Nanobody variants against a bacterial DUF2750 domain-containing protein

Target sequence: MSEFAHDPSFQRFVEEAKTEGVVWTLADGEDLLVVESVEFEETDVMPFWSNKADAQAHCSDEWENYKPEAIPLDVFCEGWLKEMYDDGVLIGTNWDESLNGPEVEPRELLEALALLQ

Starting nanobody: QVQLQESGGGLVQAGGSLRLSCAASGYPVELFVMGWYRQAPGKEREFVAAILGETNLRYADSVKGRFTISRDNAKNTVYLQMNSLKPEDTAVYYCAARGILSRGPYDYWGQGTQVTVSS

Predicted starting complex, target first:
Amino acid sequence: MSEFAHDPSFQRFVEEAKTEGVVWTLADGEDLLVVESVEFEETDVMPFWSNKADAQAHCSDEWENYKPEAIPLDVFCEGWLKEMYDDGVLIGTNWDESLNGPEVEPRELLEALALLQ
Amino acid sequence: QVQLQESGGGLVQAGGSLRLSCAASGYPVELFVMGWYRQAPGKEREFVAAILGETNLRYADSVKGRFTISRDNAKNTVYLQMNSLKPEDTAVYYCAARGILSRGPYDYWGQGTQVTVSS
């Protein structure tokens, strides 16, 4: 059971991603949005949202040139999470406007999404 | 072993069209940032177009509106549709790839395909 099982933003991410079949991150052309972890040294986090509007809401100020990028859930689970695991990159799930939210390990997120490996 | 193989180059008159293909092997193209670069004689290699994911496309200003990059995941192939070609587009065109999480230079390059646009 993920340590984030009681986090509402994590729960909404998992539920909506499974329902919609897609997750959203931010990209500026070929450059993905990556931020530094607040929990772990030398660790990157990529934020993802379970709907486009929430992702789009972050495309302002320093991130004004980023655009939402849709990733089909099967590609996310079978490809992206594996790449993130190999590179030690965490997932931010449904971070709010102040960039508050969980930093989830790829294995924990994959398990919560209940997709086969 | 990731390998990229370009095809579709050739000689075409100004105003014509060509479609380049880049067949990838050894890794899924949907997990790459895929790009096209070109190098004319005596010039440095320059960016042409790149694709990340479903909707993030970038083009050099000199080709916007004329070139379209696309990807066919089932064929593990990336395309460059080149329309309204000009003599200035004459170059060797290279397909390039890097992992979606890589922030550095492209790691894999094809051998290139020649495009020659005659006036």
């Amino acid at each position: 059971m993920s340590e984030f099982a009681h986090d509402p933003s994590f729960q909404r991410f998992v539920e909506e991603a499974k329902t919609e079949g897609v997750v959203w991150t931010l990209a500026d052309g070929e450059d993905l949005l990556v931020v530094e972890s607040v929990e772990f040294e030398e660790t990157d986090v990529m934020p993802f949202w379970s709907n486009k509007a929430d992702a789009q809401a972050h495309c302002s100020d320093e991130w004004e040139n980023y655009k939402p990028e849709a990733i089909p859930l099967d590609v996310f689970c079978e490809g992206w999470l594996k790449e993130m695991y190999d590179d030690g990159v965490l997932i931010g799930t449904n971070w709010d406007e102040s960039l508050n939210g969980p930093e989830v390990e790829p294995r924990e997120l994959l398990e919560a999404l209940a997709l086969l490996q | 072993q990731v390998q990229l193989q370009e095809s579709g180059g050739g000689l075409v008159q100004a105003g014509g069209s060509l479609r380049l293909s880049c067949a990838a092997s050894g890794y899924p193209v949907e997990l790459f940032v895929m790009g096209w670069y070109r190098q004319a004689p005596g010039k440095e290699r320059e960016f042409v177009a790149a694709i990340l994911g479903e909707t993030n496309l970038r083009y050099a200003d000199s080709v916007k509106g004329r070139f379209t990059i696309s990807r066919d995941n089932a064929k593990n192939t990336v395309y460059l549709q080149m329309n309204s070609l000009k003599p200035e587009d004459t170059a060797v065109y290279y397909c390039a790839a890097r992992g979606i999480l890589s922030r550095g230079p492209y790691d894999y390059w094809g051998q290139g395909t020649q495009v020659t646009v005659s006036s």

The target site comprises an acidic stretch from Asp28 to Asp31, a strand carrying Glu69, and a helical surface around Trp80, Glu83 and Met84. All structures and binding effects here are computed, not measured. Residues are numbered sequentially along each chain, without an antibody scheme. The parent is the best design so far, and replacements are always in the binder.

1. E54R+R58N+L101W. In CDR2, the Glu54 backbone hydrogen-bonds to target Glu69 and Arg58 forms a salt bridge with target Glu30. In CDR3, Leu101 rests against target Met46, Glu83, Met84 and Asp87. In the prediction, this set seems to hurt binding badly. No reliable pose emerges, perhaps because a charge pair is lost and tryptophan crowds the leucine's site.

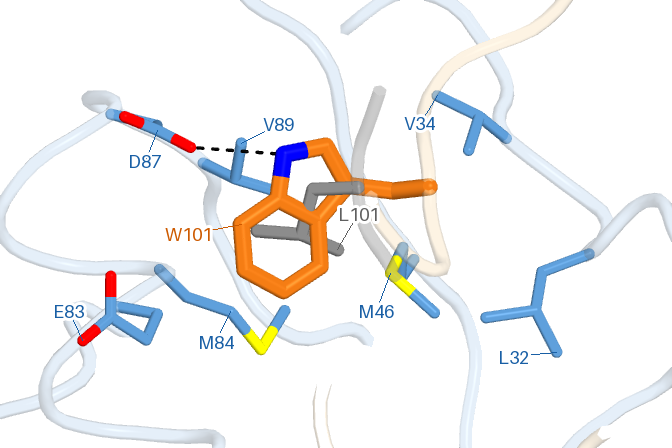
L101W near target Met46, Glu83, Met84 and Asp87, with the old side chain gray, the new one orange and target residues blue. Here and below, any dashes link polar atoms that lie close in one sampled model; only those that persist from model to model count as bonds in the text.

2. V33A+I100L+Y106A. Val33 in CDR1 touches target Glu30; in CDR3, Ile100 meets target Trp80 and Tyr106 has no stable partner. As a binder, the variant is predicted to be far inferior to the parent. Its placement is uncertain, and the smaller or reshaped side chains may fit poorly.

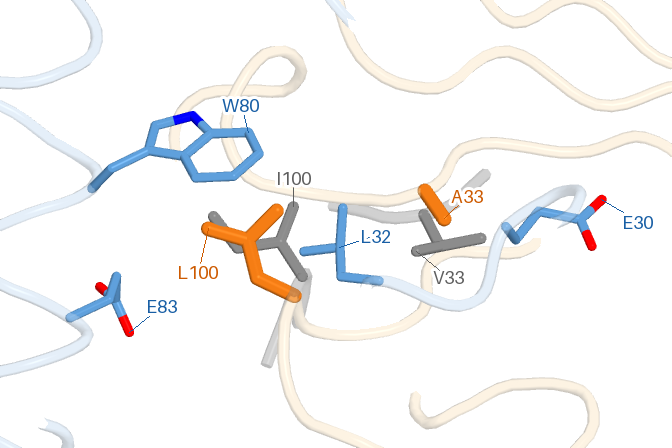
I100L and V33A with target Glu30, Leu32, Trp80 and Glu83.

3. F32L+E54G+S102R. Only Glu54 has a steady contact, its backbone bond to target Glu69. Predicted affinity turns out higher, and this variant becomes the parent. Gly54 keeps that bond, while binder Leu32 and Arg102 make no lasting contact. Binder Asn56 gains a hydrogen bond to the target Pro68 backbone, and Arg98 loses one to the target Glu30 backbone. A more positive binder plausibly suits this acidic site, though no single replacement can be credited.

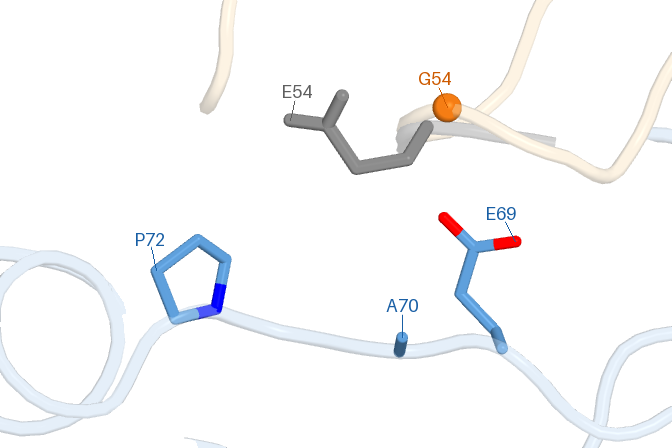
E54G beside target Glu69, Ala70 and Pro72.

4. Y27D+R58P+Y106L. Tyr27 in CDR1 hydrogen-bonds to target Glu83, Arg58 pairs with target Glu30, and Tyr106 grazes that same glutamate. The variant's computed classification is strongly affinity-reducing. No dependable complex results. Aspartate may repel target Glu83, while proline removes a positive charge and could distort the backbone.

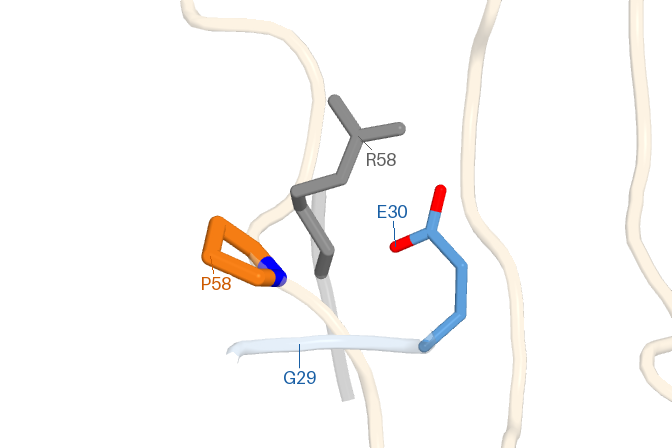
R58P overlaid on the parent's pose, with target Gly29 and Glu30.

5. Y27T+L31I+L101H. Tyr27 bonds to target Glu83, Leu31 lies against target Gly79 and Trp80, and Leu101 covers the patch around target Met46 and Met84. These replacements seem to hurt modelled binding. Thr27 loses contact, Ile31 adds target Glu83, and His101 hydrogen-bonds to target Asp87 but leaves Met84. The pose shifts, taking binder Val33 and Ala50 off target Glu30 and bringing Tyr37 and Phe47 onto it. The new contacts apparently do not repay the lost packing.

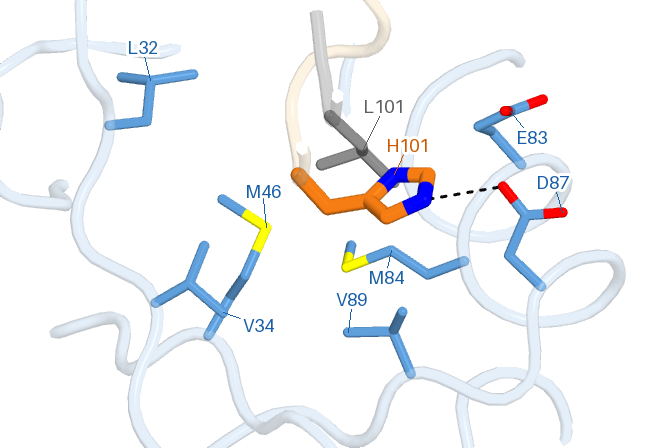
L101H among target Met46, Glu83, Met84, Asp87 and Val89.

6. Y27R+A50Y+N56R. Tyr27 engages target Glu83; in CDR2, Ala50 touches target Glu30 and Asn56 bonds to target Pro68 and Glu69. The variant is expected to bind far less well than the parent. It has no trustworthy pose. Despite its favorable charge, arginine may be too long to reproduce the asparagine's close hydrogen bonds.

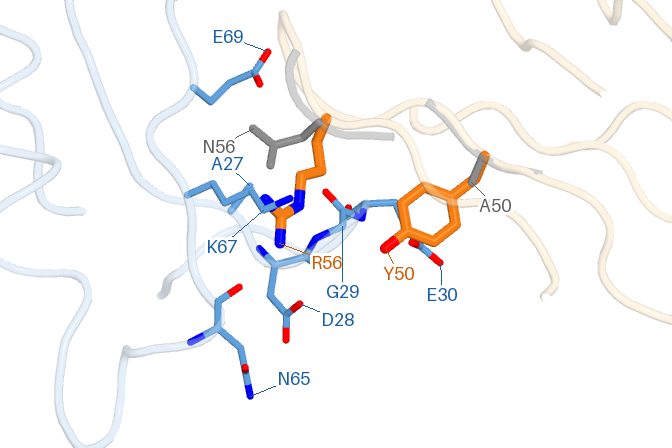
N56R and A50Y overlaid on the parent's pose, with target Ala27, Gly29, Glu30 and Glu69.

7. N56T+R58N+L101G. Asn56 holds the target strand at Glu69, Arg58 pairs with target Glu30, and Leu101 contacts target Met46 and Met84. Computed affinity comes out much lower. The binder cannot be placed with confidence, probably because three separate anchors change together.

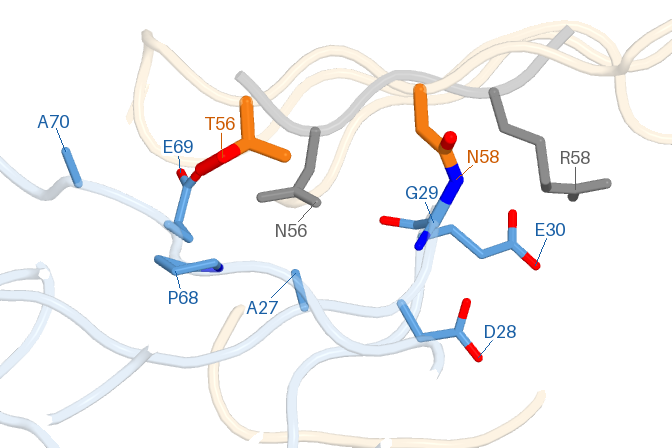
N56T and R58N with target Ala27, Glu30, Pro68 and Glu69.

8. Y27F+V29F+A50Y. Tyr27 bonds to target Glu83, Val29 has no steady partner, and Ala50 touches target Glu30. The combination seems to help predicted binding and is carried forward. Phe27 still leans on target Glu83, Phe29 makes no stable contact, and Tyr50 lies over target Gly29 and Glu30, bonding to the latter's backbone. Binder Asn56 and Arg98 also gain bonds to this loop's backbone, while Gly54 and Thr55 each lose one to target Glu69. A better grip on the loop may contribute, but the responsible replacement is unclear.

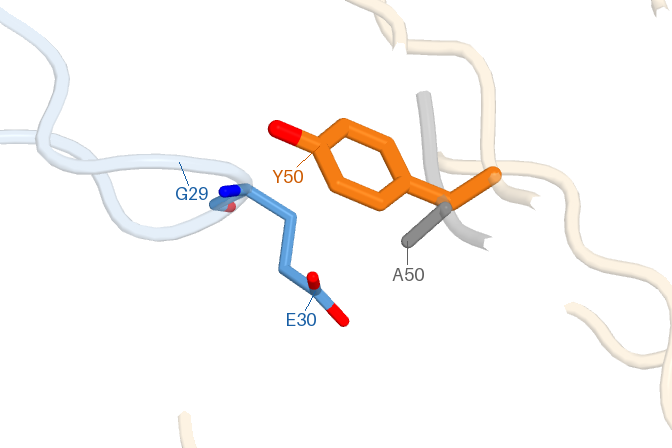
A50Y against target Gly29 and Glu30.

9. F27Y. Phe27 rests on target Glu83. In terms of modelled binding, the variant is on par with the parent, which is retained. Tyr27 restores the hydrogen bond to Glu83, while binder Glu30 loses contact with target Val75. The bond may do little more than offset the cost of shedding water.

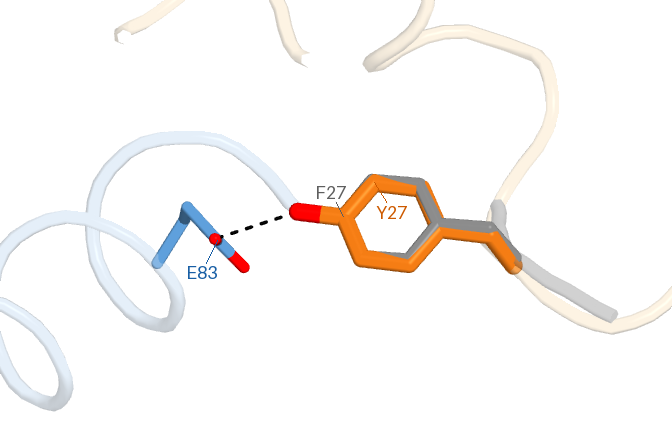
F27Y beside target Glu83.

10. Y50A+N56G+I100V. Tyr50 bonds to the target Glu30 backbone, Asn56 bonds to target Gly29 and Glu69, and Ile100 meets target Trp80. Predicted affinity turns out lower. Ala50 and Val100 still reach target Glu30 and Trp80, respectively, but Gly56 offers only a backbone bond to Glu69, and binder Leu101 leaves target Met46. Losing the asparagine side chain is a plausible cause, though it is not isolated.

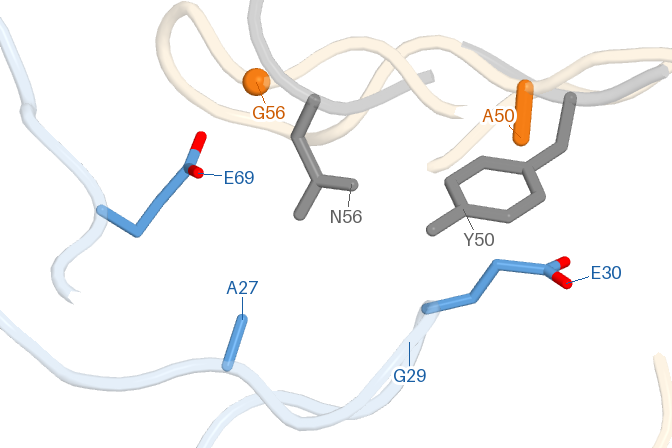
N56G and Y50A with target Ala27, Gly29, Glu30 and Glu69.

11. F27H+E30D+I100W. Binder Phe27, Glu30 and Ile100 contact target Glu83, Val75 and Trp80, respectively. The prediction classes this variant as strongly affinity-reducing. No convincing pose is found. Tryptophan may be too bulky beside target Trp80, and the shorter aspartate may not reach Val75.

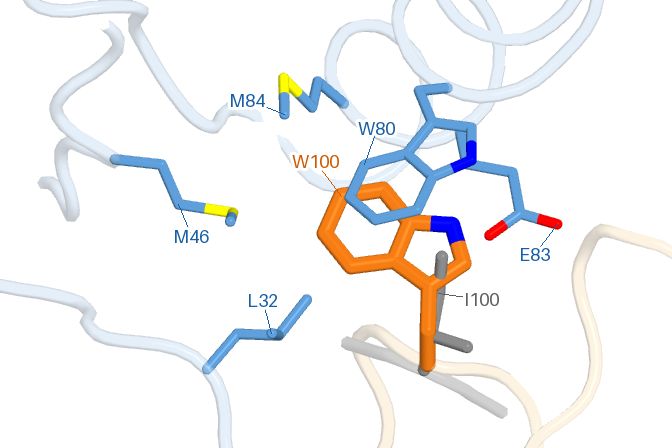
I100W with target Leu32, Met46, Trp80, Glu83 and Met84.

12. L31N+G53Y+L101R. Leu31 covers target Gly79 and Trp80, Gly53 brushes target Glu69, and Leu101 meets target Met46, Glu83 and Met84. This set seems to damage computed binding severely. The arrangement is unresolved, but both leucines face partly hydrophobic surfaces that probably suit polar replacements poorly.

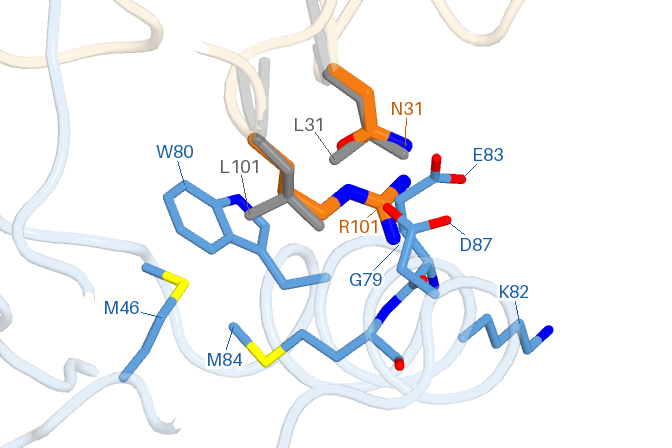
L101R and L31N overlaid on the parent's pose, with target Met46, Gly79, Trp80 and Met84.

13. L31I+R98I+R103K. Leu31 sits against target Gly79 and Trp80. In CDR3, Arg98 forms a salt bridge with target Asp31 and bonds to the Glu30 backbone, while Arg103 skims target Asp31, Leu32, Val34 and Tyr66. The resulting binder is predicted to fall far below the parent. It lacks a reliable pose. The other changes being conservative, loss of Arg98 is the likeliest reason.

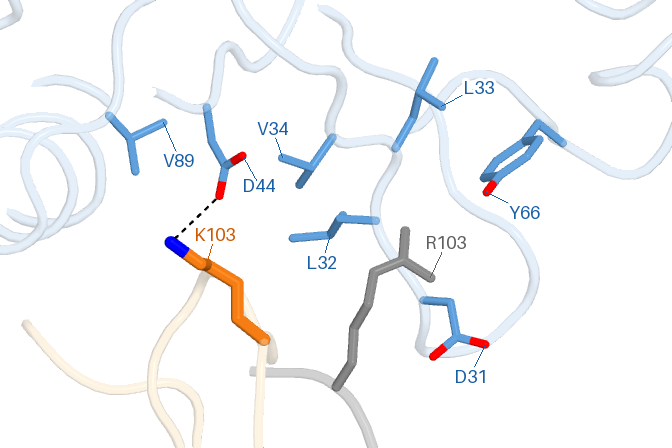
R103K near target Asp31, Leu32, Val34 and Tyr66.

14. Y50G. Tyr50 lies over target Gly29 and Glu30 and bonds to the latter's backbone. Modelled affinity comes out higher, making this the new parent. Gly50 hardly reaches target Glu30, but binder Leu52 regains target Leu32, and Asn56 trades its bond to target Gly29 for one to Pro68 while settling against Ala27. Removing the ring may let CDR2 seat better. It also suggests that Tyr50 was not essential to the gain in variant 8.

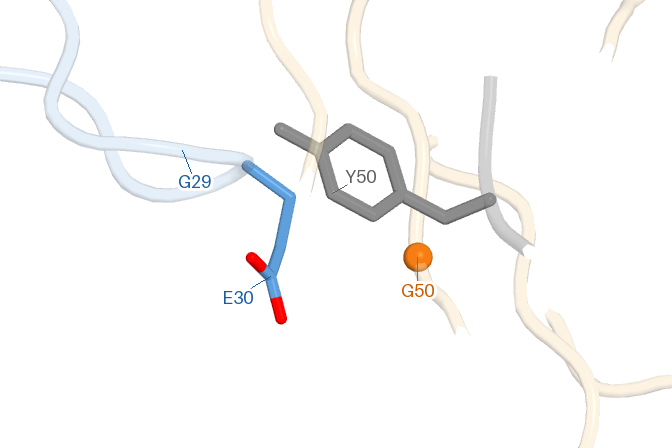
Y50G beside target Gly29 and Glu30.

15. F27Y. Phe27 now only grazes target Glu83. The computed classification is roughly affinity-neutral, so the parent stays. Tyr27 hydrogen-bonds to Glu83, which binder Leu31 also comes to touch. As in variant 9, the hydroxyl appears to bring no net benefit.

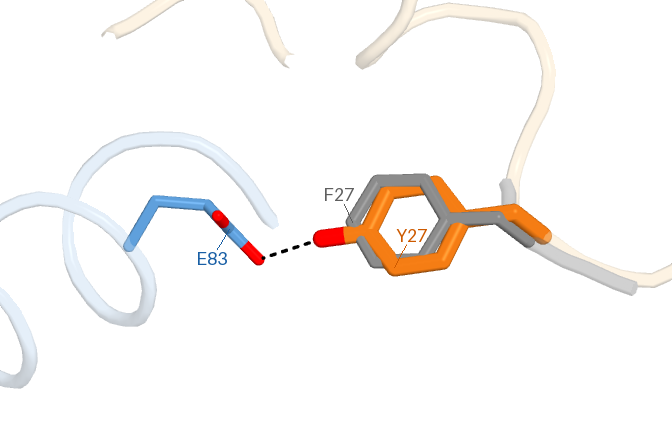
F27Y with target Glu83.

16. E30W+L52I+R58E. Binder Glu30 touches target Val75, and Leu52 contacts target Glu30, Leu32 and Glu69. Arg58 now forms salt bridges with target Asp28, Glu30 and Asp31. The replacements seem to hurt predicted binding. Trp30 reaches target Pro72 as well as Val75, Ile52 loses target Leu32, and Glu58 merely brushes target Gly29. Charge reversal beside the acidic stretch likely outweighs the added packing.

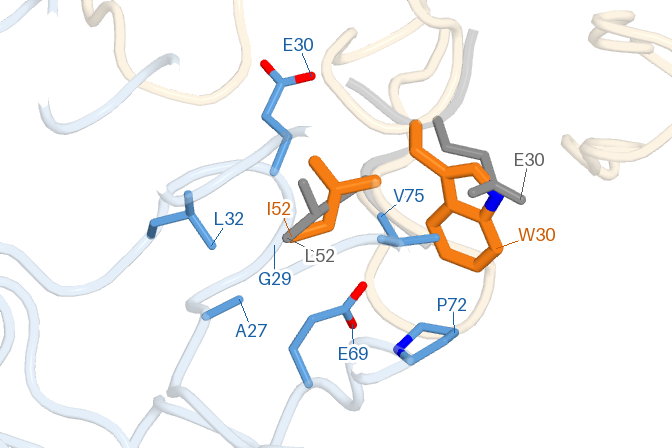
L52I and E30W with target Glu30, Leu32, Glu69, Pro72 and Val75.

17. G53H+R58N+R98T. Gly53 lightly touches target Glu69, while Arg58 and Arg98 grip the target's acidic stretch. For binding, the variant is expected to be far inferior to the parent. His53 gains a backbone bond to target Glu69 and rests on Ile71 and Pro72, but Asn58 scarcely meets the loop and Thr98 has no stable contact. The lost salt bridges probably dominate.

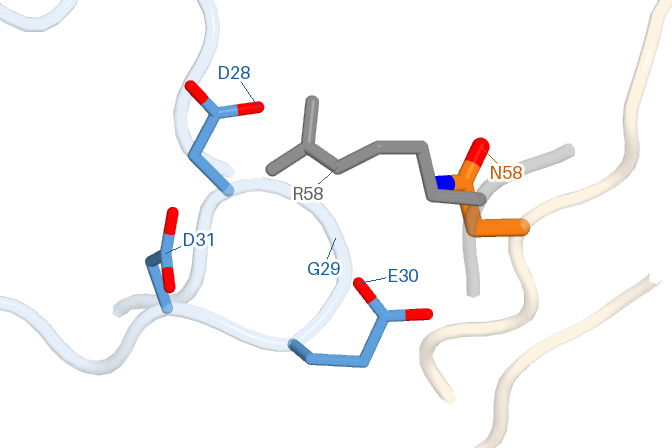
R58N with target Asp28, Gly29, Glu30 and Asp31.

18. V33P+G50K+R98T. Val33 contacts target Glu30, Gly50 just reaches it, and Arg98 pairs with target Asp31. Predicted affinity turns out much lower. No credible pose remains. Losing the salt bridge may combine with backbone strain from proline and crowding from lysine.

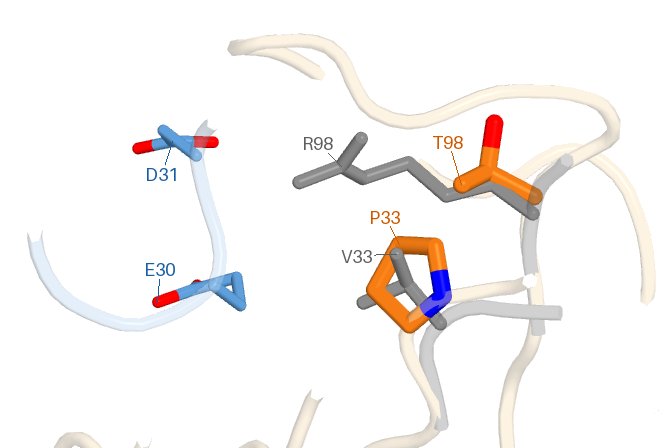
R98T and V33P overlaid on the parent's pose, with target Glu30 and Asp31.

The best design overall is variant 14: QVQLQESGGGLVQAGGSLRLSCAASGFPFELLVMGWYRQAPGKEREFVAGILGGTNLRYADSVKGRFTISRDNAKNTVYLQMNSLKPEDTAVYYCAARGILRRGPYDYWGQGTQVTVSS

It differs from the start by Y27F+V29F+F32L+A50G+E54G+S102R. Its interface is modelled with confidence, and it is predicted to bind far better than the starting nanobody.

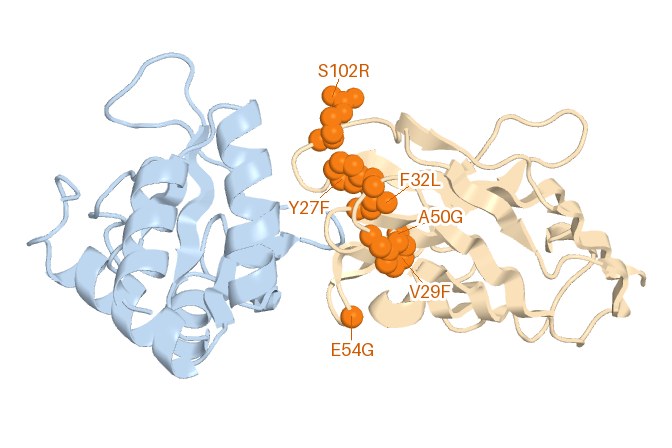
The whole final complex, with the target pale blue, the binder pale orange and side chains that differ from the start as orange spheres.

The predictions favor a binder that meets the target's acidic stretch with Arg58 and Arg98, and the strand at Pro68 and Glu69 with the short, hydrogen-bonding Asn56. They also favor medium-sized aliphatic side chains: Leu31 and Ile100 on target Trp80, Leu101 on target Met46 and Met84, and Val33 and Leu52 against the loop at target Glu30. These preferences are inferred from combined replacements. Single replacements show that glycine is preferred to tyrosine at binder position 50, and that phenylalanine and tyrosine serve about equally at position 27.

The predictions argue against removing either anchoring arginine, placing an acid opposite the acidic stretch, or making the aliphatic anchors polar, much larger or smaller. Extra hydrogen bonds and packing elsewhere do not rescue the variants that give up these anchors.